# Designing a minibinder against plastocyanin

The target is plastocyanin from Dryopteris crassirhizoma.

Target sequence: AKVEVGDEVGNFKFYPDSITVSAGEAVEFTLVGETGHNIVFDIPAGAPGTVASELKAASMDENDLLSEDEPSFKAKVSTPGTYTFYCTPHKSANMKGTLTVK

Starting binder sequence: QHYLPGFKSPRAAAAYILYLFKIGEPRSMRLLREFVDSAKSQRDYEEIARAFREAAEEMGLMDEYKIIKRQAEKRWARIQRR

The predicted pose of the binder on its target:
């Protein structure tokens, strides 16, 4: 699956912002435009430690950004469920999305 | 030393870039790259890094600074490998 992160005009959005994949299917996030963005998964309250670890491994460091020099990031989540993710600097502007793993 | 044309000081340039980043203006990342690229030495880079820290402290933008710092460090490391 592929997701564009941001756009050429500077909107704080993921395109698409709702993705469904099979367990372990990669999602490739690719920066569009000049605004830096990242991808960080929320850890649901009460998530099993294995799920929390999967979501952390599927996330970028919160201080990191996709850039011209490093424009893409691949995430994989194997445990079925519905998970939310966001862009750290633009979370307050509602830059977030949903990954459903079947 | 004037690292970016049109600014009185490295701190003025850093403040502008931090502000643009805060408001989500796309030019922030381009200007950051240009600012770091202007360093001719490790000493120049350290002056740029200090300018960002000082500007961020003064503006109360330390969360933004952490991100900008990481991006500047990554860019400088790439330049050093060339």
């Amino acid at each position: 699956a592929k997701v564009e992160v941001g756009d050429e005009v500077g909107n704080f959005k993921f395109y698409p912002d709702s993705i469904t994949v099979s367990a372990g299917e990669a999602v490739e996030f690719t920066l569009v435009g000049e605004t830096g963005h990242n991808i960080v998964f929320d850890i649901p309250a009460g998530a099993p430690g294995t799920v929390a670890s999967e979501l952390k491994a599927a996330s970028m460091d919160e201080n990191d950004l996709l850039s011209e020099d490093e424009p893409s990031f691949k995430a994989k989540v194997s445990t079925p469920g519905t998970y939310t993710f966001y862009c750290t600097p633009h979370k307050s502007a509602n830059m977030k999305g949903t990954l459903t793993v079947k | 030393q004037h690292y970016l044309p049109g600014f009185k000081s490295p701190r003025a340039a850093a403040a502008y870039i931090l502000y643009l980043f805060k408001i989500g203006e796309p030019r922030s990342m381009r200007l950051l790259r240009e600012f770091v690229d202007s360093a001719k030495s490790q000493r120049d880079y350290e002056e740029i890094a200090r300018a960002f820290r000082e500007a961020a402290e003064e503006m109360g933008l330390m969360d933004e600074y952490k991100i900008i710092k990481r991006q500047a460090e990554k860019r400088w490391a790439r330049i050093q490998r060339r």

All structures and binding outcomes here are computed predictions, and none comes from an experiment.

## Arg70Ala

Arg70, on the binder's fourth helix, forms salt bridges with target Asp61 and Asp64 and rests against Asn63 and Asp64. What happens when it is shortened to alanine?

Predicted binding is reduced, and the binder can no longer be placed reliably on the target. Alanine gives up both charge and bulk, so either loss could be responsible. The starting sequence remains the working design.

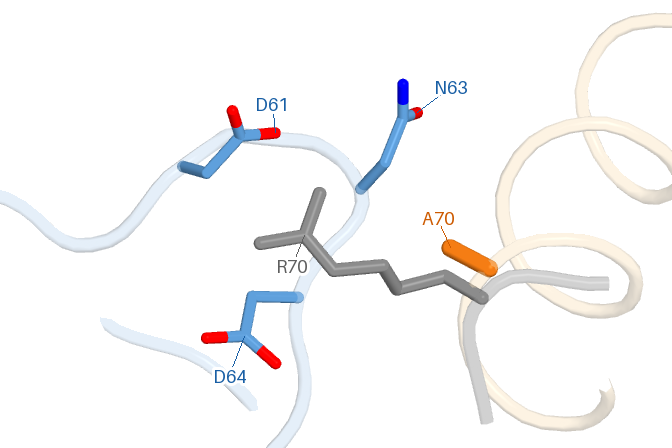
Arg70Ala near target Asp61, Asn63 and Asp64, with the old side chain in gray, the new one in orange and target residues in blue. Each close-up shows one of several predicted models, with close polar atoms joined by dashes; the text follows the consensus of the predictions, so the two can differ.

## Arg33Met and Gln71Glu

Binder Arg33, on the second helix, pairs with target Glu68. Binder Gln71, on the fourth, lies against target Leu65 and hydrogen-bonds to its backbone. How do methionine and glutamate fare here?

The candidate underperforms in silico, with no dependable binding mode. One substitution removes a positive charge and the other adds a negative one, both plausibly costly beside acidic target loops. Neither is kept.

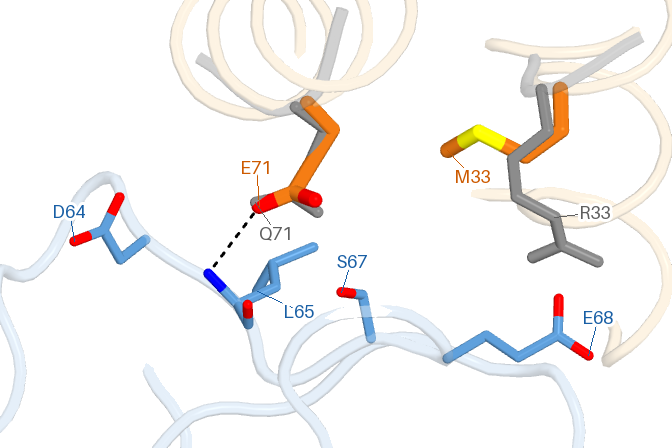
Gln71Glu and Arg33Met with target Asp64, Leu65, Ser67 and Glu68.

## Arg30Ala and Ile67Asn

Binder Arg30, on the second helix, makes a salt bridge with target Glu34, while Ile67, on the fourth, nestles against target Asn63, Leu65 and Pro89. What follows from changing both?

The pair is computed to be unfavorable and is dropped. The binder's placement becomes uncertain. Alanine cannot form the salt bridge, and polar asparagine probably suits the leucine and proline surface poorly, but these effects cannot be separated.

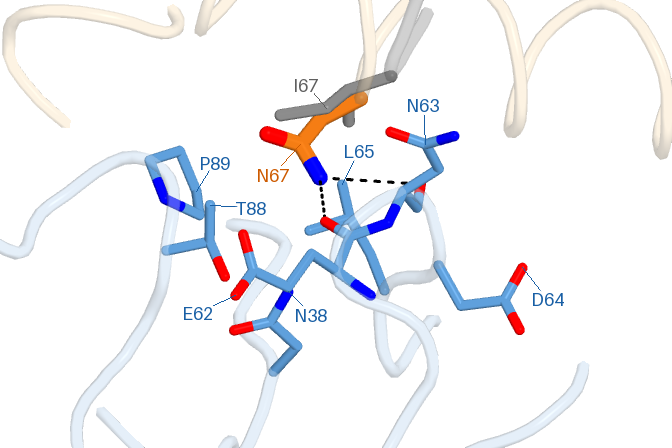
Ile67Asn among target residues including Asn63, Leu65 and Pro89.

## Ile67His and Arg78Lys

Binder Ile67 sits against target Asn63, Leu65 and Pro89. Farther along its helix, Arg78 forms salt bridges with target Asp69 and Glu70. Can histidine and lysine take their places?

Predicted affinity is lower, no reliable complex emerges, and the working design stands. A flat, polar ring may fit badly where isoleucine sat. Lysine keeps the charge but lacks arginine's broad guanidinium group, which could also matter.

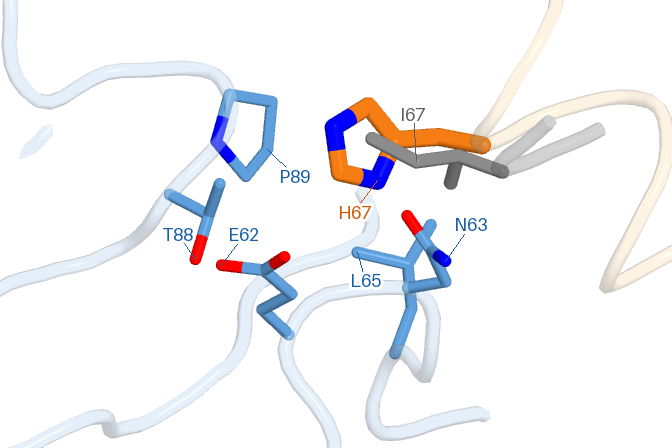
Ile67His beside target Glu62, Asn63, Leu65, Thr88 and Pro89.

## Arg33Ile and Lys74Glu

Binder Arg33 pairs with target Glu68, and Lys74, on the fourth helix, bridges target Asp64 and Glu70. What is the effect of neutralizing one charge and reversing the other?

These substitutions are predicted to destabilize the complex and are set aside. No trustworthy pose remains. Repulsion between the new glutamate and the target's carboxylates is a likely cause, though losing the arginine may contribute.

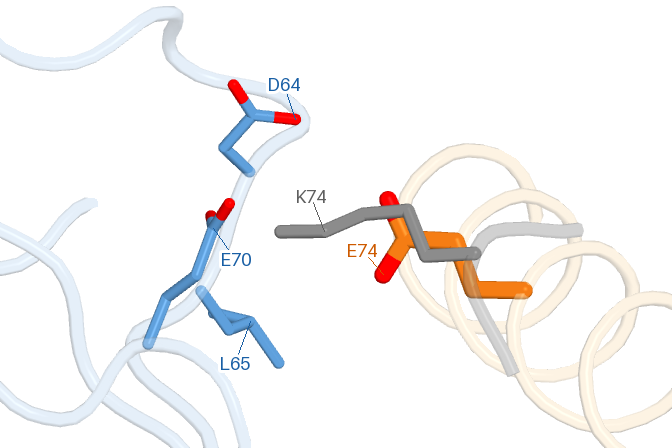
Lys74Glu with target Asp64, Leu65 and Glu70.

## Lys66Met

Binder Lys66, on the fourth helix, only grazes target Asn63. Does an uncharged side chain of similar length make a difference?

Predicted binding is essentially unchanged. Methionine brushes the same asparagine just as lightly, suggesting that this position lies at the margin of the interface and its charge matters little. The working design keeps lysine.

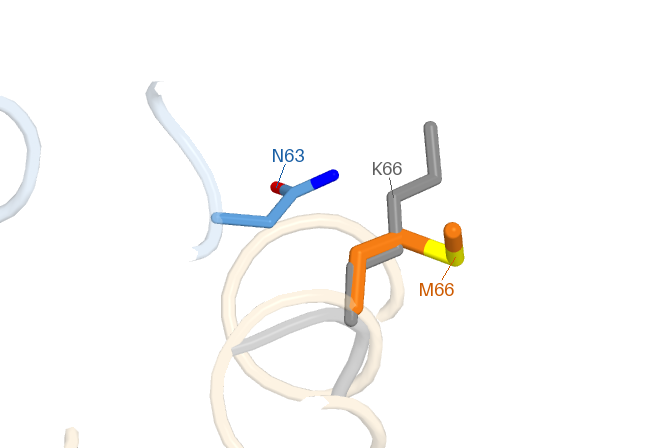
Lys66Met next to target Asn63.

## Lys66Ala and Ile67Val

Binder Lys66 skims target Asn63, and its neighbor Ile67 contacts target Asn63, Leu65 and Pro89. How does the design respond to making both smaller?

The candidate underperforms in silico and is not retained. Its docking is uncertain. Given how little Lys66 touches, the likelier explanation is that valine, one carbon smaller than isoleucine, fills the site less well. The valine is not tested alone, however.

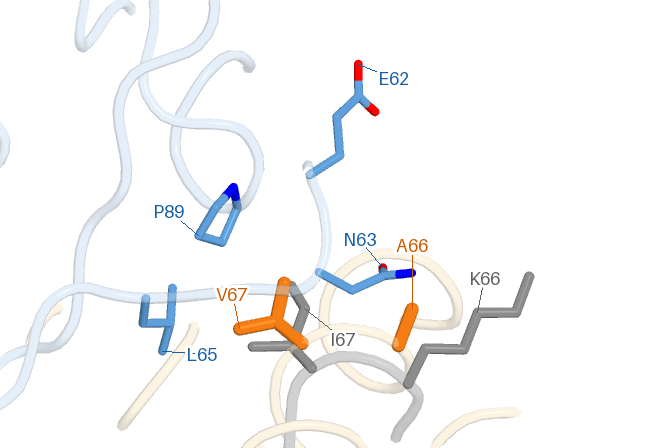
Ile67Val and Lys66Ala with target Glu62, Asn63, Leu65 and Pro89.

## Gly24Met

Binder Gly24 lies in the loop between the first two helices, in faint contact with target Phe12, Thr35 and His90. What does adding a methionine side chain do?

Predicted binding is improved, and this candidate becomes the working design. Met24 settles against target Phe12, His90 and Ala93. Its flexible, nonpolar chain probably covers surface that glycine leaves bare. Elsewhere, binder Lys74 gains a hydrogen bond to the backbone of target Leu65, while binder Phe21 loses touch with that leucine.

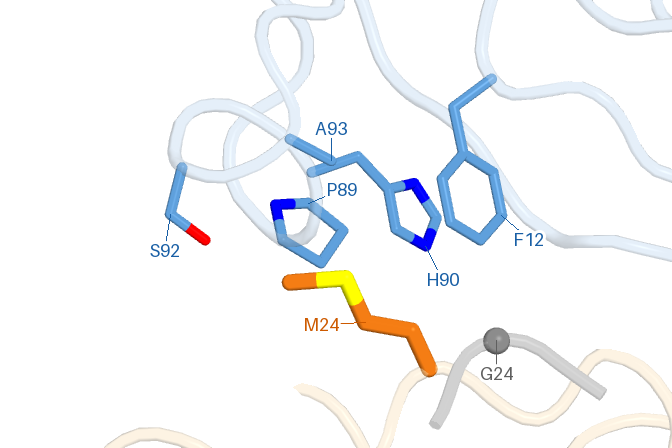
Gly24Met with target Phe12, Pro89, His90, Ser92 and Ala93.

## Phe21Ile and Lys66Leu

Binder Phe21, on the first helix, rests on target Pro89, and Lys66 has only a glancing contact with target Asn63. How do two aliphatic replacements perform?

Predicted affinity is much lower, so both are discarded. The model finds no convincing arrangement of the partners. Aromatic rings stack well on proline, and isoleucine may be unable to reproduce that fit, although a cost from Leu66 cannot be excluded.

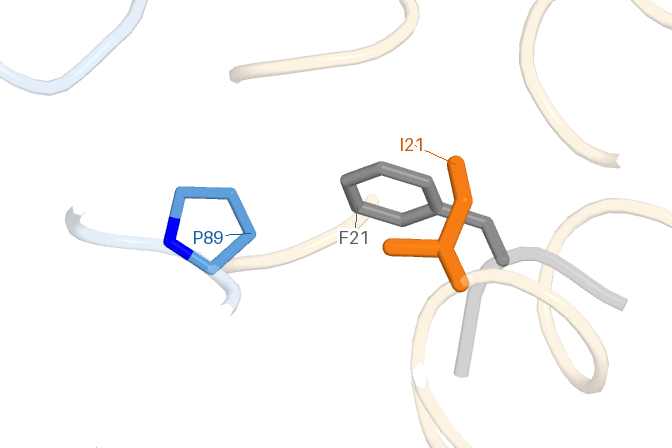
Phe21Ile beside target Pro89.

## Lys74Leu

Binder Lys74 now hydrogen-bonds to the backbone of target Leu65 as well as pairing with Asp64 and Glu70. What happens with leucine here?

The substitution is computed to be strongly unfavorable, and lysine stays. The binder has no well-defined position on the target. Leucine's side chain offers neither a charge nor a hydrogen-bond donor, so this single change points to Lys74 as a polar anchor.

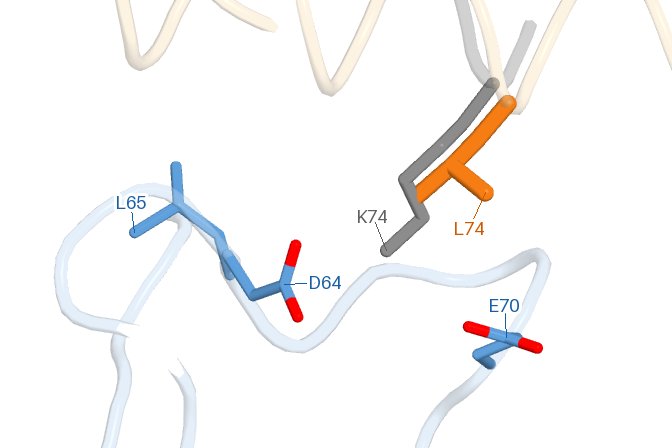
Lys74Leu with target Asp64, Leu65 and Glu70.

## Phe21Trp and Lys74Gln

Binder Phe21 contacts target Pro89, while Lys74 engages target Asp64, Glu70 and the Leu65 backbone. What comes of a larger ring and a neutral amide?

Predicted binding is reduced, and the pair is not adopted. Trp21 reaches target Leu65 as well as Pro89, but Gln74 makes only a hydrogen bond to target Asp64. Binder Gln71 also loses its backbone hydrogen bond. New contacts from binder Met29, Arg30 and Arg75 to target Leu65, Glu34 and Glu68, respectively, apparently do not compensate. The missing lysine salt bridges are the likeliest cause.

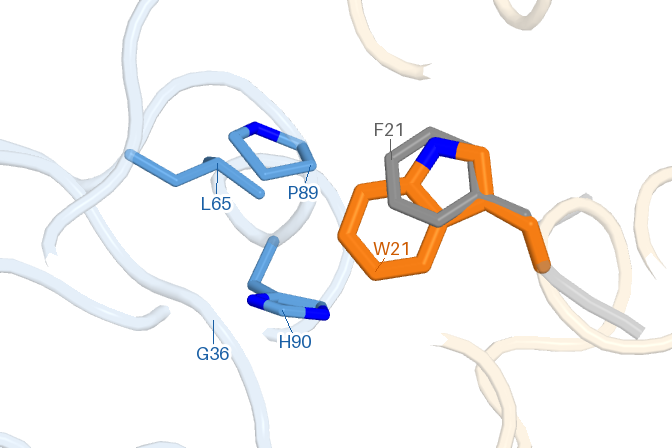
Phe21Trp with target Gly36, Leu65, Pro89 and His90.

## Lys66Asn and Lys74Tyr

Binder Lys66 lightly touches target Asn63, and Lys74 links target Asp64, Glu70 and the Leu65 backbone. Can asparagine and tyrosine stand in for them?

The candidate underperforms by a wide margin in silico and is abandoned. No credible pose is found. Tyrosine can donate a hydrogen bond, but it is bulky and uncharged. The result fits a need for positive charge at position 74, though Asn66 may add to the loss.

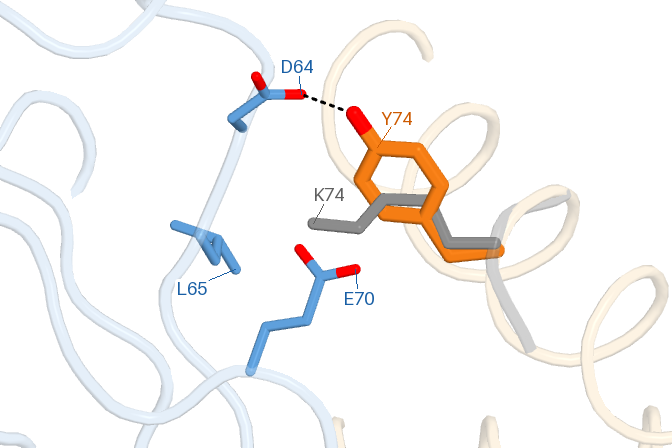
Lys74Tyr with target Asp64, Leu65 and Glu70.

## Arg33Lys and Arg75Ala

Binder Arg33 forms a salt bridge with target Glu68, and Arg75, on the fourth helix, forms one with target Asp69. What if lysine and alanine replace them?

Predicted affinity is lower, so both arginines remain. Lys33 hardly reaches target Glu68, and Ala75 makes no consistent contact. The weaker hold on this acidic loop probably explains the decline, with each substitution's share unknown.

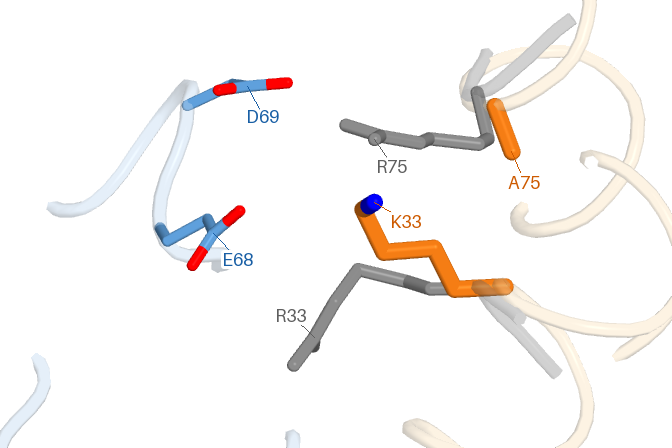
Arg33Lys and Arg75Ala with target Glu68 and Asp69.

## Arg70Phe and Gln71Met

In the working design, binder Arg70 pairs with target Asp61 and lies along Asn63 and Asp64. Binder Gln71 touches target Leu65 and hydrogen-bonds to its backbone. How do two nonpolar side chains fare?

Together they are predicted to stabilize the complex, and both enter the working design. Phe70 lies across target Asp61, Asn63 and Asp64, while Met71 fits against target Asp64 and Leu65. Binder Pro26 gains contact with target Thr35, and binder Arg33 adds a salt bridge to target Asp69, although Lys74 loses its backbone hydrogen bond.

Neither substitution can be credited alone. Set beside the alanine result, this suggests that position 70 needs to cover the target loop more than it needs a charge.

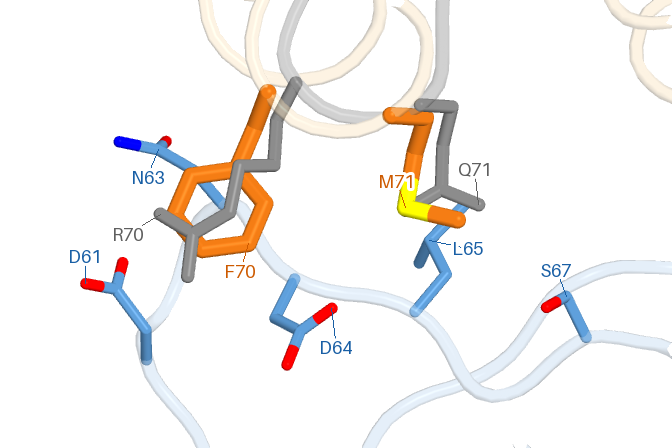
Arg70Phe and Gln71Met with target Asp61, Asn63, Asp64, Leu65 and Ser67.

## Asp63Lys and Lys69Ile

Binder Asp63 and Lys69 both belong to the fourth helix, and neither touches the target consistently. Does changing them matter?

The candidate outperforms the working design in silico and replaces it. Both new residues still lack lasting target contacts, though binder Met29 now meets target Leu65. The contacts do not readily explain the gain. Removing a negative charge near an acidic target, or subtly adjusting the helix, might contribute.

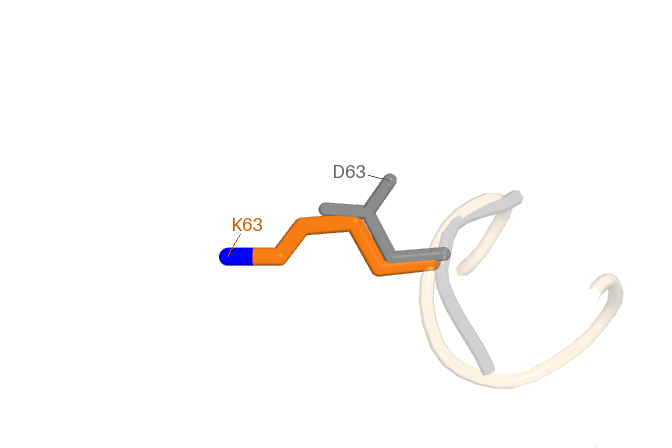
Asp63Lys on the binder, with no target residue near enough to be drawn.

## Arg33Lys

Binder Arg33 now forms salt bridges with both Glu68 and Asp69 of the target. Is lysine, with the same charge, an equivalent?

Predicted binding is sharply reduced, and arginine is retained. The complex loses any well-supported pose. Since charge is conserved, arginine's longer reach and ability to hydrogen-bond in several directions probably matter, consistent with lysine's faint contact in the earlier paired substitution.

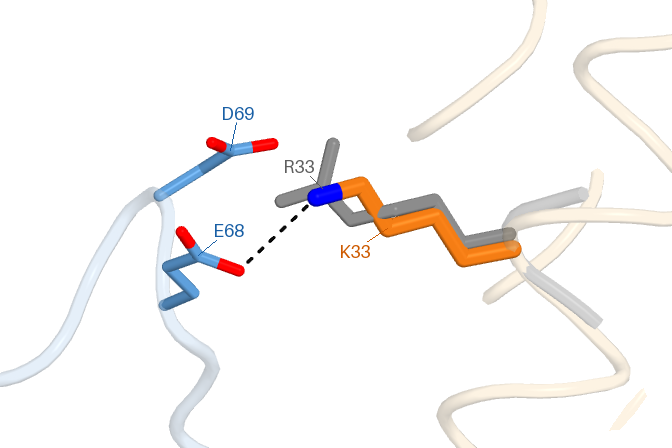
Arg33Lys with target Glu68 and Asp69.

## The final design

The best design overall carries Gly24Met, Asp63Lys, Lys69Ile, Arg70Phe and Gln71Met. Its predicted binding is far better than that of the starting design, and its interface is modelled with confidence.

Final binder sequence: QHYLPGFKSPRAAAAYILYLFKIMEPRSMRLLREFVDSAKSQRDYEEIARAFREAAEEMGLMKEYKIIIFMAEKRWARIQRR

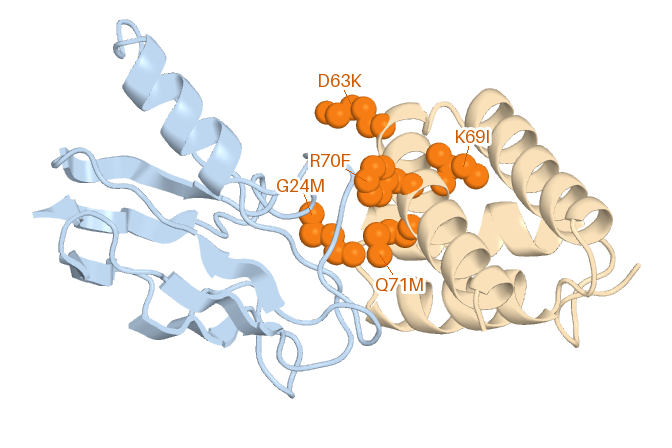
The whole final complex, with the target in pale blue, the binder in pale orange and side chains that differ from the start as orange spheres.

## What plastocyanin wants from a binder

The predictions favor nonpolar packing combined with well-placed positive charges. Binder Met24 covers target Phe12 and His90, an aromatic Phe21 meets target Pro89, and Ile67 fits among target Asn63, Leu65 and Pro89. Phe70 and Met71, favored as a pair, cover the target loop from Asp61 to Leu65. Binder Pro26 and Met29 add contacts with target Thr35 and Leu65.

On the charged side, the clearest computed preferences are lysine at binder position 74, facing target Asp64 and Glu70, and arginine at 33, facing target Glu68 and Asp69. Binder Arg30 pairs with target Glu34, Arg75 with Asp69, and Arg78 with Asp69 and Glu70, though these three are varied only alongside other substitutions.

The predictions argue against removing the charge at binder position 74, exchanging Arg33 for lysine, or shrinking position 70 to alanine. With less certainty, because the substitutions come in pairs, they also disfavor glutamate at 71, isoleucine at 21, and smaller or more polar side chains at 67.